Scientist: Which surface does this antibody Fv cover on the YqaJ viral recombinase domain-containing protein from Bipolaris?

The target is: MSKFAPDNPESLKRAILRRAKDNSYKVGRIAALDYGWEAWVQADLGCYLSVEADTTEAVLQREEYPYGDGRRVDLGIYGPENIPWHWIEIKTQTPSQGKQDFLDNLMADWAKLDDVVVGQHHARLWAVGFWQSDGQGKPKGFANWDFEVANGMNVLYRTKYNPKFSKL

The starting design is: VH: EVQLVQSGAEVKKPGSSVKVSCKASGGSFSRSTVSWVRQAPGQGLEWMGVIVLKYGLIDYAQKFQGRVTITADESTSTAYMELSSLRSEDTAVYYCARLVLDESGLYRPYWGQGTLVTVSS VL: NFMLTQPHSVSESPGKTVTISCTRSSGGSGIFFAQWYQQRPGSAPTTVIYRNSNRFSGVPDRFSGSIDSSSNSASLTISGLKTEDEADYYCQSDELGKLYKVFGGGTKLTVL

The predicted pose of the binder on its target:
């Protein structure tokens, strides 16, 4: 099996889905937390990527400032020459948050990613949502998103290069 | 297996230009970066600029902005650095340095052998 | 933009330990990542340490790197000094999200 290739968007996709699958045994407990679990997802994914990348060429940072206006992104991955390869926004559903509100916030993250200025010509932009599977399929209004059920955890995600500034 | 072979030494007059080549073999040229670094006699290393081939991004040190041009030809796996309006203080060894992604996902730095450019009247 | 300051020279006897410092000026921001290069006379530089503390393939474990965030500095430490360690050593850094690179002025290591 190939190591995580930090400059390859498909490799990052596989990593995200693998973390959801491997953590499935605790999804019921994690998803029930009322205080949110985004920080846990960020840390788990960050740790996994750091270990799999052998921490030698890619720099993974939480809570970076790629928007240029004080707004933060959940995860950033930098390659050699400090080139931003990925900016990742993460949302999780909490018990106190209705599903539609969660989905609206995830869509807002997708739109917000167009505002990235650091790496706007080449960074891959990701919006990723996680919640406990409820037996329902892909949410309405998300036709252009990818949806996976990873052993009881739903993963809804979409990725792009910036359509106004990137030629990738 | 990765090799960087630079063009030979040059003697130039003030006011002229020099173009140094850096031919790469091994690894994926399109997935690498090529930096240019110079070293005047008895002095330290000085970064001049970089081309990031995957994205077509180029950046130059402010000191050389307007005098340096970095290009690459993917068909020959060769990077170029051109420095114009040469002065005696541009006498230096010019190095290319290449970061090459290996199968383990690590970038390995490789250096060319250096090209001496002498600027004298 | 920022500067990296290294001592001009250091010397030590074979078998001893030397530490070469690299201090980033106040103009630098963000996480401090340092690379260390060795250059023997008449040769191109070679990488010794990257990302503060990682040894490049083939570099002896007597070479180590560290960072001190409180003093905004990096250090290269060479234990069990050998005469072949006599060389110029350069630190290099940058800022996340920028392509610009900065080299320190270099340190001449003499093994007496």
């Amino acid at each position: 099996m190939s190591k995580f290739a930090p400059d390859n968007p498909e490799s990052l996709k596989r990593a995200i889905l693998r973390r959801a699958k491997d953590n499935s045994y605790k999804v019921g407990r994690i998803a029930a937390l009322d205080y949110g679990w985004e920080a846990w997802v960020q840390a788990d994914l960050g740790c996994y990527l750091s270990v799999e990348a052998d921490t030698t060429e890619a720099v993974l940072q939480r809570e970076e400032y790629p928007y240029g206006d004080g707004r933060r992104v959940d995860l950033g991955i930098y390659g050699p020459e400090n080139i931003p390869w990925h900016w990742i926004e993460i949302k999780t559903q909490t018990p106190s948050q209705g599903k539609q509100d969660f989905l609206d916030n995830l869509m807002a993250d997708w739109a917000k990613l167009d505002d990235v200025v650091v790496g706007q010509h080449h960074a891959r932009l990701w919006a990723v949502g996680f919640w406990q599977s409820d037996g329902q399929g892909k949410p309405k209004g998300f036709a252009n998103w990818d949806f996976e059920v990873a052993n009881g955890m739903n993963v809804l995600y979409r990725t792009k290069y910036n359509p106004k500034f990137s030629k990738l | 297996e990765v090799q960087l072979v630079q063009s030979g030494a040059e003697v130039k007059k003030p006011g002229s230009s020099v173009k140094v080549s850096c031919k790469a073999s091994g690894g994926s040229f399109s997935r690498s970066t090529v930096s240019w670094v110079r070293q005047a006699p008895g002095q330290g290393l000085e970064w001049m600029g970089v081309i990031v081939l995957k994205y077509g991004l180029i950046d130059y040190a402010q000191k050389f902005q307007g005098r340096v041009t970095i290009t690459a030809d993917e068909s020959t796996s060769t990077a170029y650095m051109e420095l114009s309006s040469l002065r005696s203080e541009d006498t230096a060894v010019y190095y290319c340095a290449r970061l090459v992604l290996d199968e383990s996902g690590l970038y390995r730095p490789y250096w060319g052998q250096g090209t001496l450019v002498t600027v004298s009247s | 933009n920022f500067m990296l300051t290294q001592p001009h020279s250091v010397s030590e006897s074979p078998g001893k330990t030397v530490t070469i410092s690299c201090t980033r000026s106040s103009g630098g921001s963000g996480i401090f990542f340092a690379q260390w290069y060795q250059q023997r006379p008449g040769s191109a530089p070679t990488t010794v340490i990257y990302r503060n503390s990682n040894r490049f393939s083939g570099v002896p474990d007597r070479f180590s790197g560290s960072i001190d965030s409180s003093s905004n500095s990096a250090s290269l430490t060479i234990s069990g000094l050998k005469t072949e360690d006599e060389a110029d050593y350069y630190c290099q850094s940058d800022e996340l999200g920028k392509l610009y690179k900065v080299f320190g002025g270099g340190t001449k290591l003499t093994v007496l």

Colleague: It covers a patch of strands and loops, mainly target D54 to Q61 and Y78 to W85. Numbering is sequential along each chain, including VH and VL. All structures and binding outcomes here are computed predictions, not measurements.

Scientist: What does VH L106->K do as a first step?

Colleague: It gives a predicted gain and becomes the working design. The start has no reliably modelled binding position, whereas the variant docks with the lysine against target E57. A positive side chain probably suits this acidic loop better than leucine does.

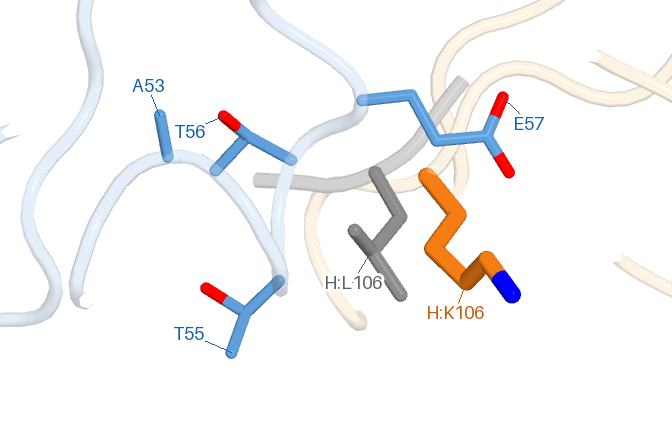
VH L106->K beside target T55, T56 and E57, with the old side chain gray, the new one orange and target residues blue. The close-ups each come from a single predicted structure, whose polar contacts are dashed; the text counts only contacts that most of the models share.

Scientist: And VH T33->Y, in CDR-H1?

Colleague: A large predicted loss, so threonine stays. It rests against target E81 and hydrogen-bonds to it, while the tyrosine variant cannot be placed with confidence. The ring may be too big for that space.

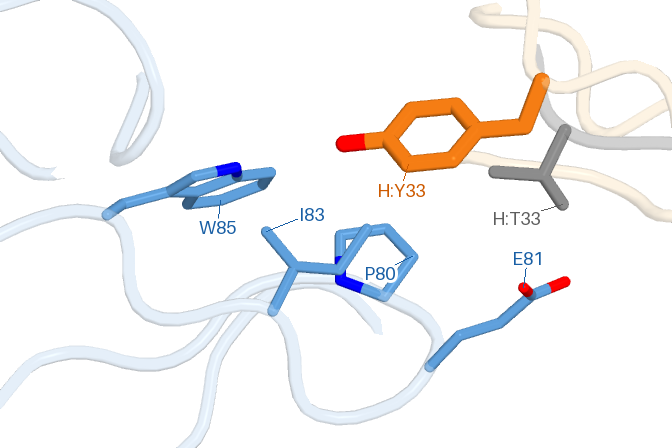
VH T33->Y near target P80, E81 and I83.

Scientist: What about VL G97->N, in CDR-L3?

Colleague: That is a predicted loss, and glycine remains. Both residues form a backbone-to-backbone hydrogen bond with target N82, and asparagine adds contact with target Y78. Its loop neighbours gain contacts too, but VL R51 loses hydrogen bonds to target G79 and N82, which may outweigh the additions.

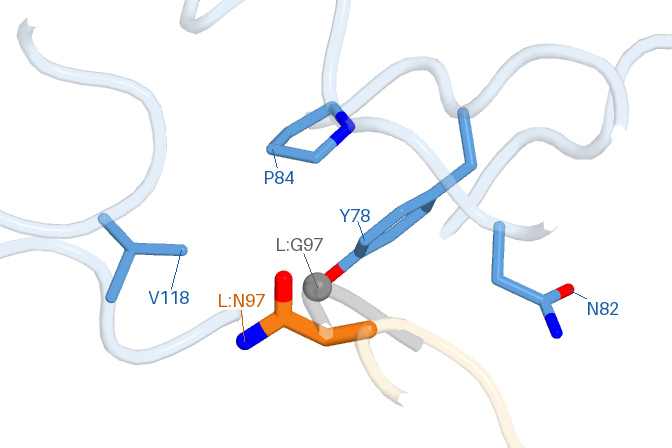
VL G97->N with target Y78 and N82.

Scientist: How does VH Y55->W fare in CDR-H2?

Colleague: The prediction hardly moves, so tyrosine is retained. It already lies against target W85, H122 and L168. Tryptophan also reaches target I83, but either ring seems to cover this largely hydrophobic patch adequately.

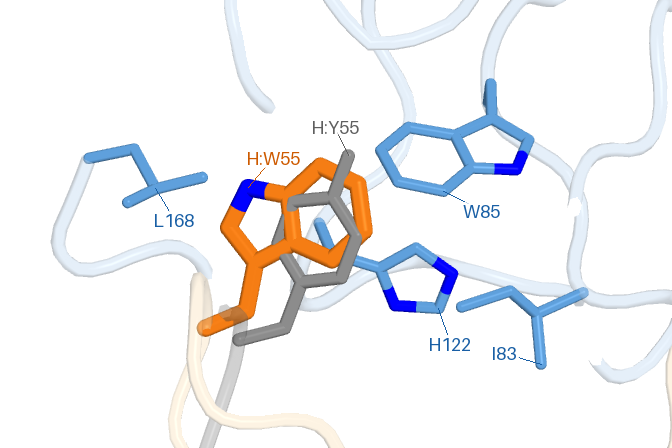
VH Y55->W among target I83, W85, H122 and L168.

Scientist: Suppose the substitution is VH T33->R?

Colleague: The predicted loss is large, and it is dropped. Threonine's hydrogen bond to target E81 gives way to an uncertain docking. Arginine could in principle pair with glutamate, so this result and the tyrosine one suggest that size is the constraint.

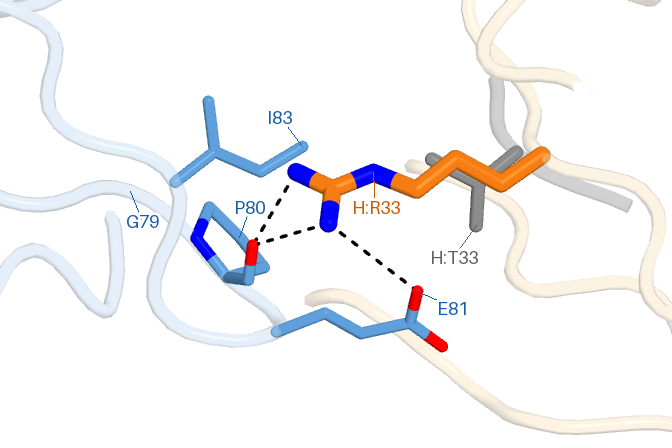
VH T33->R near target G79, P80 and E81.

Scientist: What happens with VH G105->P, in CDR-H3?

Colleague: Predicted binding is about level, and glycine stays. It only grazes target T55 and E57, while proline sits against T55. Nearby contacts with target P80 and W85 shuffle, with no evident net benefit.

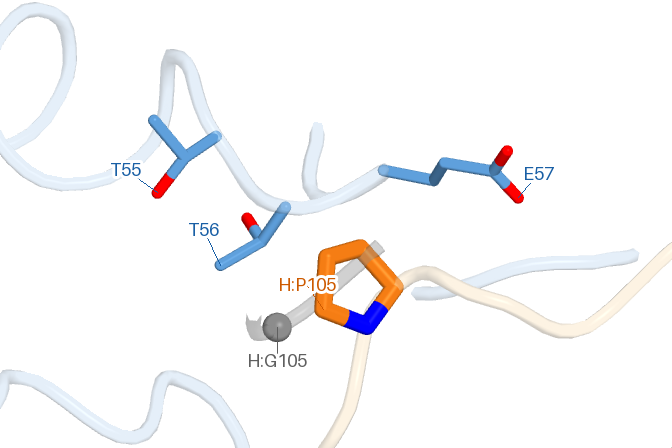
VH G105->P alongside target T55, T56 and E57.

Scientist: And VH L101->K, in the same loop?

Colleague: This step brings a predicted gain and is carried forward. Leucine merely brushes target D7, whereas lysine forms a salt bridge with target E57, a plausible source of the benefit. Elsewhere, VH Y55 gains a hydrogen bond to target W85, and VL Y50 and N54 engage target T56 and T55 respectively, though VH Y107 leaves target W85.

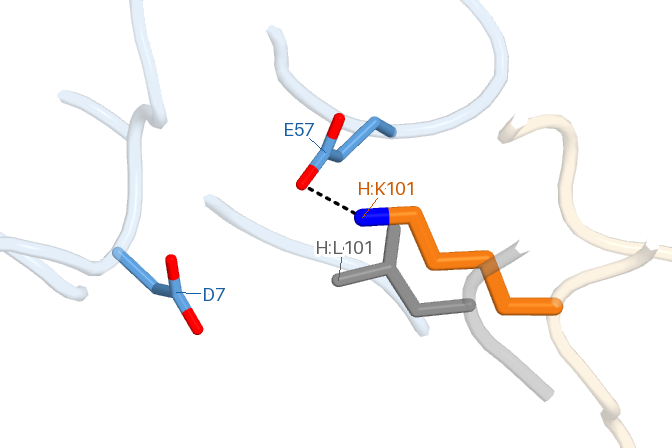
VH L101->K with target D7 and E57.

Scientist: What does VH G105->K do?

Colleague: It makes no appreciable predicted difference and is not kept. Glycine's faint contact with target E57 becomes a faint one from lysine to target D54. Positive charge apparently needs to reach a partner to help.

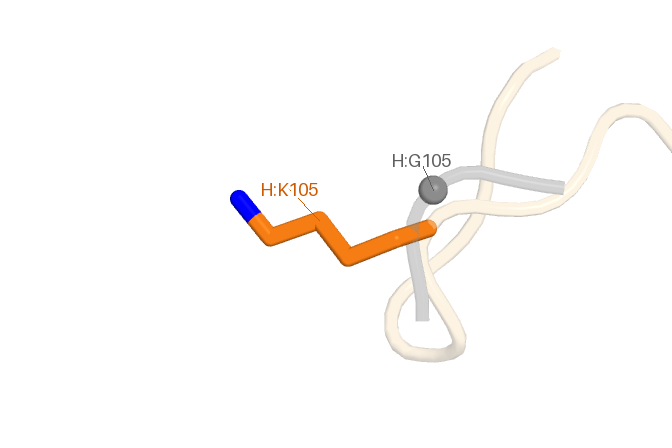
VH G105->K, with no target residue close enough to be drawn.

Scientist: How about VL F33->L, in CDR-L1?

Colleague: Leucine joins the working design with a predicted gain. Both side chains lean on target V59, but now VH Y107 also meets target T56, and VL R51 hydrogen-bonds to that threonine's backbone. The smaller residue may let its neighbours settle closer.

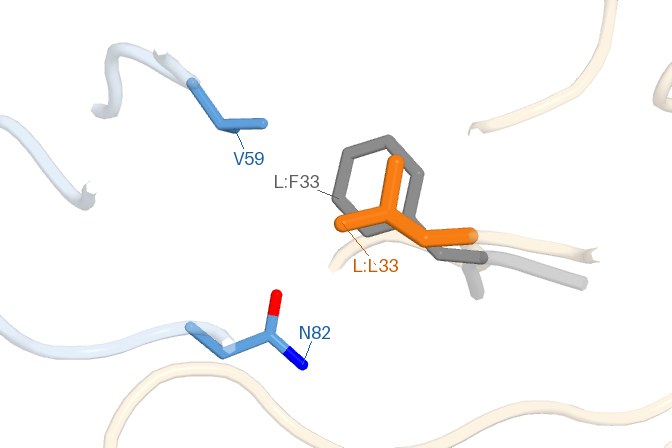
VL F33->L beside target V59 and N82.

Scientist: What follows from VL R51->I, in CDR-L2?

Colleague: A large predicted loss, so arginine stays. It hydrogen-bonds to target N82 and the backbone of target T56, E57 and G79, and lies against target T56 and V59. Isoleucine's short, nonpolar side chain cannot make those bonds, which likely explains why no dependable complex emerges.

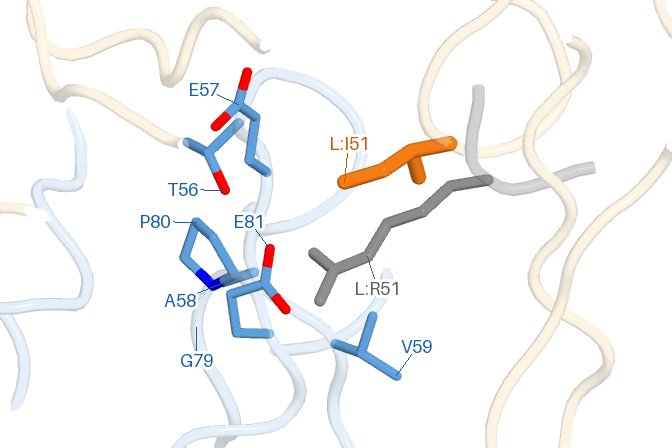
VL R51->I facing target T56, E57, V59 and G79.

Scientist: And VL K101->D, in CDR-L3?

Colleague: The prediction is a large loss, and lysine is kept. It forms a salt bridge with target E81, while the aspartate variant has no clear binding position. Repulsion between like charges is a reasonable explanation.

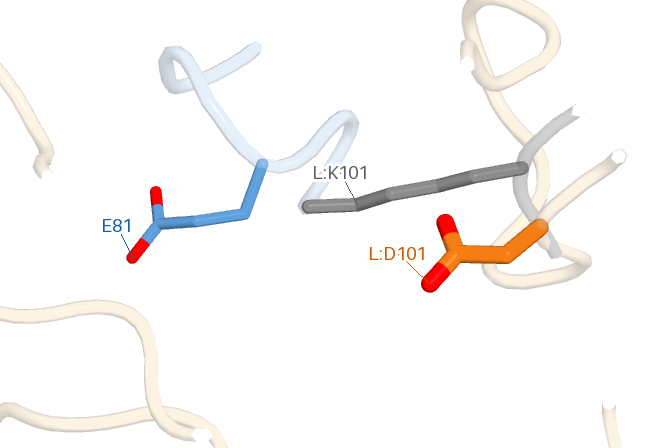
VL K101->D opposite target E81.

Scientist: What about VL D94->G, in that loop?

Colleague: It yields a predicted gain and is adopted. Aspartate hydrogen-bonds to target N82, which glycine scarcely reaches. However, VL K101 now presses against target E81 and bonds to its backbone, and VH Y55 gains packing with target W85. Removing an acid, or making the loop more flexible, may let that lysine engage more fully.

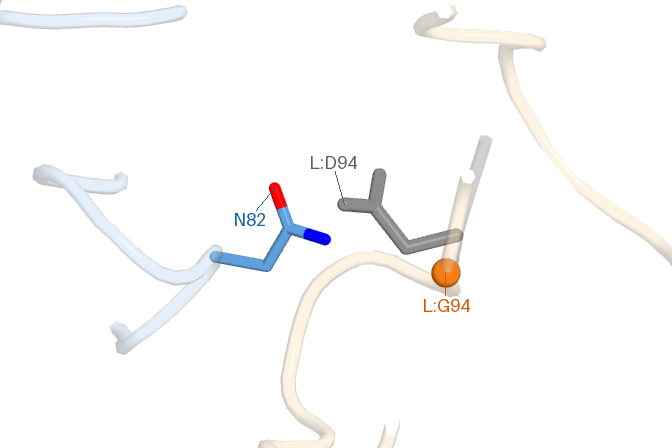
VL D94->G next to target N82.

Scientist: How does VH Y107->W compare?

Colleague: It is roughly neutral in the prediction, so tyrosine remains. Both rings contact target E57 and P80, but tryptophan gives up the packing and backbone hydrogen bond with target T56. The contacts do not explain why that costs so little.

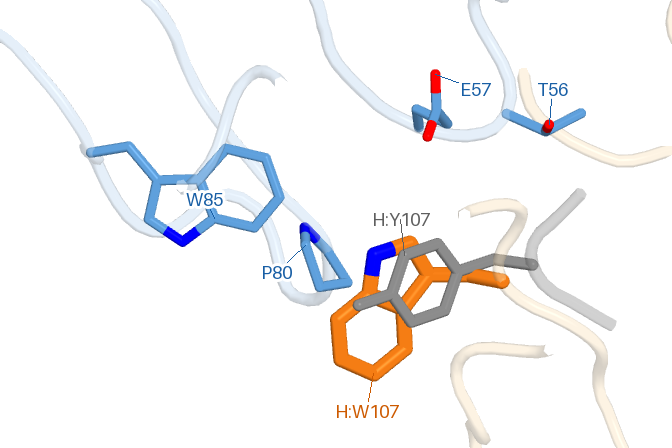
VH Y107->W with target T56, E57 and P80.

Scientist: And the substitution VL E95->Q?

Colleague: Neither a gain nor a loss is predicted, and glutamate stays. Either residue just skims target N82, so the charge here seems unimportant.

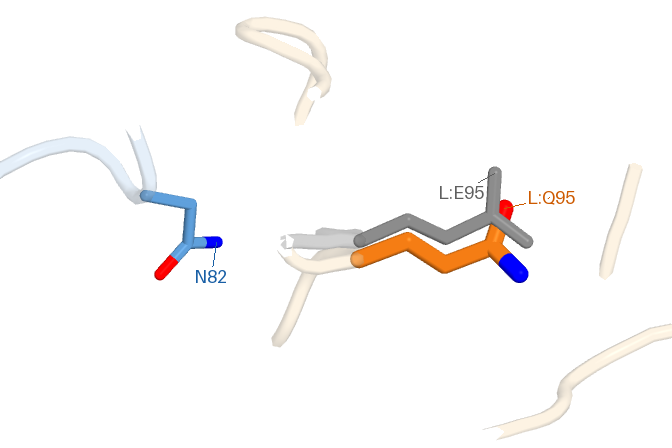
VL E95->Q near target N82.

Scientist: What comes of VL N54->F, in CDR-L2?

Colleague: Predicted binding is essentially unchanged, leaving asparagine in place. Phenylalanine keeps the contact with target T56 but lacks the hydrogen bond to target T55. VH Y107's backbone bond and VL F56's packing with target T56 also disappear. The larger ring might compensate, though the contacts leave that open.

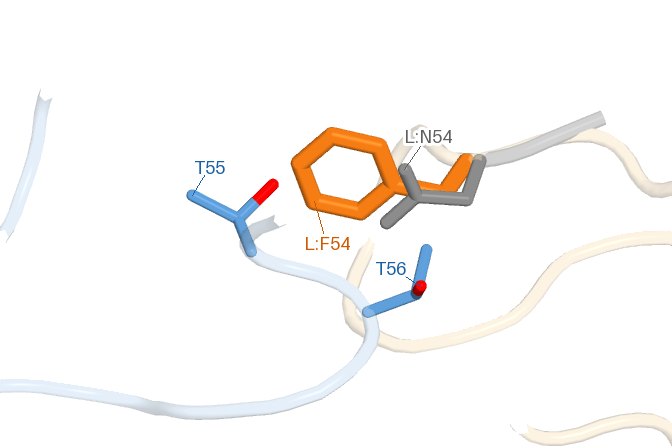
VL N54->F beside target T55 and T56.

Scientist: And VH Y55->K?

Colleague: That step gives a predicted loss and is set aside. Tyrosine covers target I83, W85, H122 and L168 and hydrogen-bonds to W85. Lysine still contacts W85 and H122, bonding to the latter's backbone, but misses I83 and L168. Other binder residues pick up contacts, yet VH K54 loses its salt bridge with target D7. Since tryptophan is tolerated, this patch probably prefers a broad aromatic surface.

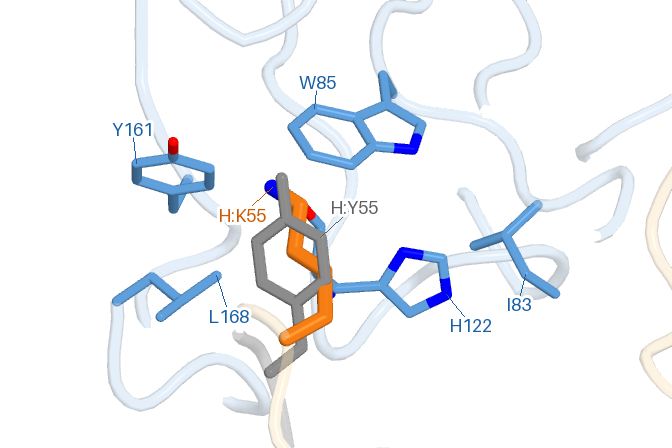
VH Y55->K among target I83, W85, H122 and L168.

Scientist: Which design ranks best overall?

Colleague: The one combining VH L106->K, VH L101->K, VL F33->L and VL D94->G. It shows a large predicted gain over the start, with a confidently modelled interface.

Its sequence is: VH: EVQLVQSGAEVKKPGSSVKVSCKASGGSFSRSTVSWVRQAPGQGLEWMGVIVLKYGLIDYAQKFQGRVTITADESTSTAYMELSSLRSEDTAVYYCARLVKDESGKYRPYWGQGTLVTVSS VL: NFMLTQPHSVSESPGKTVTISCTRSSGGSGIFLAQWYQQRPGSAPTTVIYRNSNRFSGVPDRFSGSIDSSSNSASLTISGLKTEDEADYYCQSGELGKLYKVFGGGTKLTVL

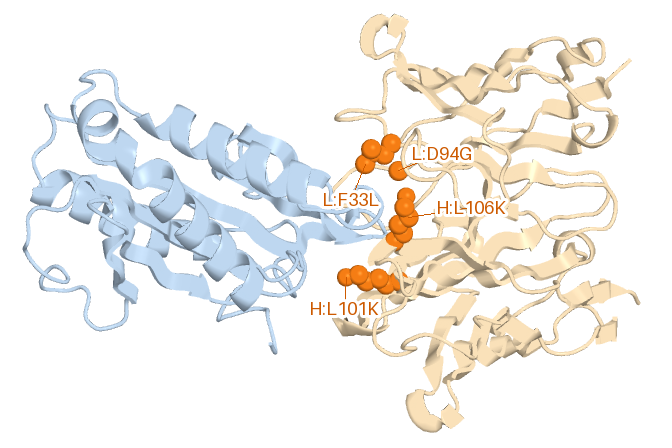
The final complex, with the target pale blue, the binder pale orange and side chains that differ from the start as orange spheres.

Scientist: So what does this target want from a binder?

Colleague: The predictions favor well-placed positive charge: VH K101 pairing with target E57, VH K106 lying against target D54 in the final model, and VL K101 pairing with target E81. They also favor a small hydrogen-bonding residue at VH 33 beside that glutamate, arginine at VL 51 to reach the target backbone, and an aromatic ring at VH 55 over target W85 and its neighbours. Compact residues do better in several VL positions, with leucine at 33 and glycine at 94 and 97.

They argue against bulk at VH 33, an acid at VL 101, isoleucine at VL 51 and lysine at VH 55, and they show little return from changing the weakly engaged VH 105 and VL 95.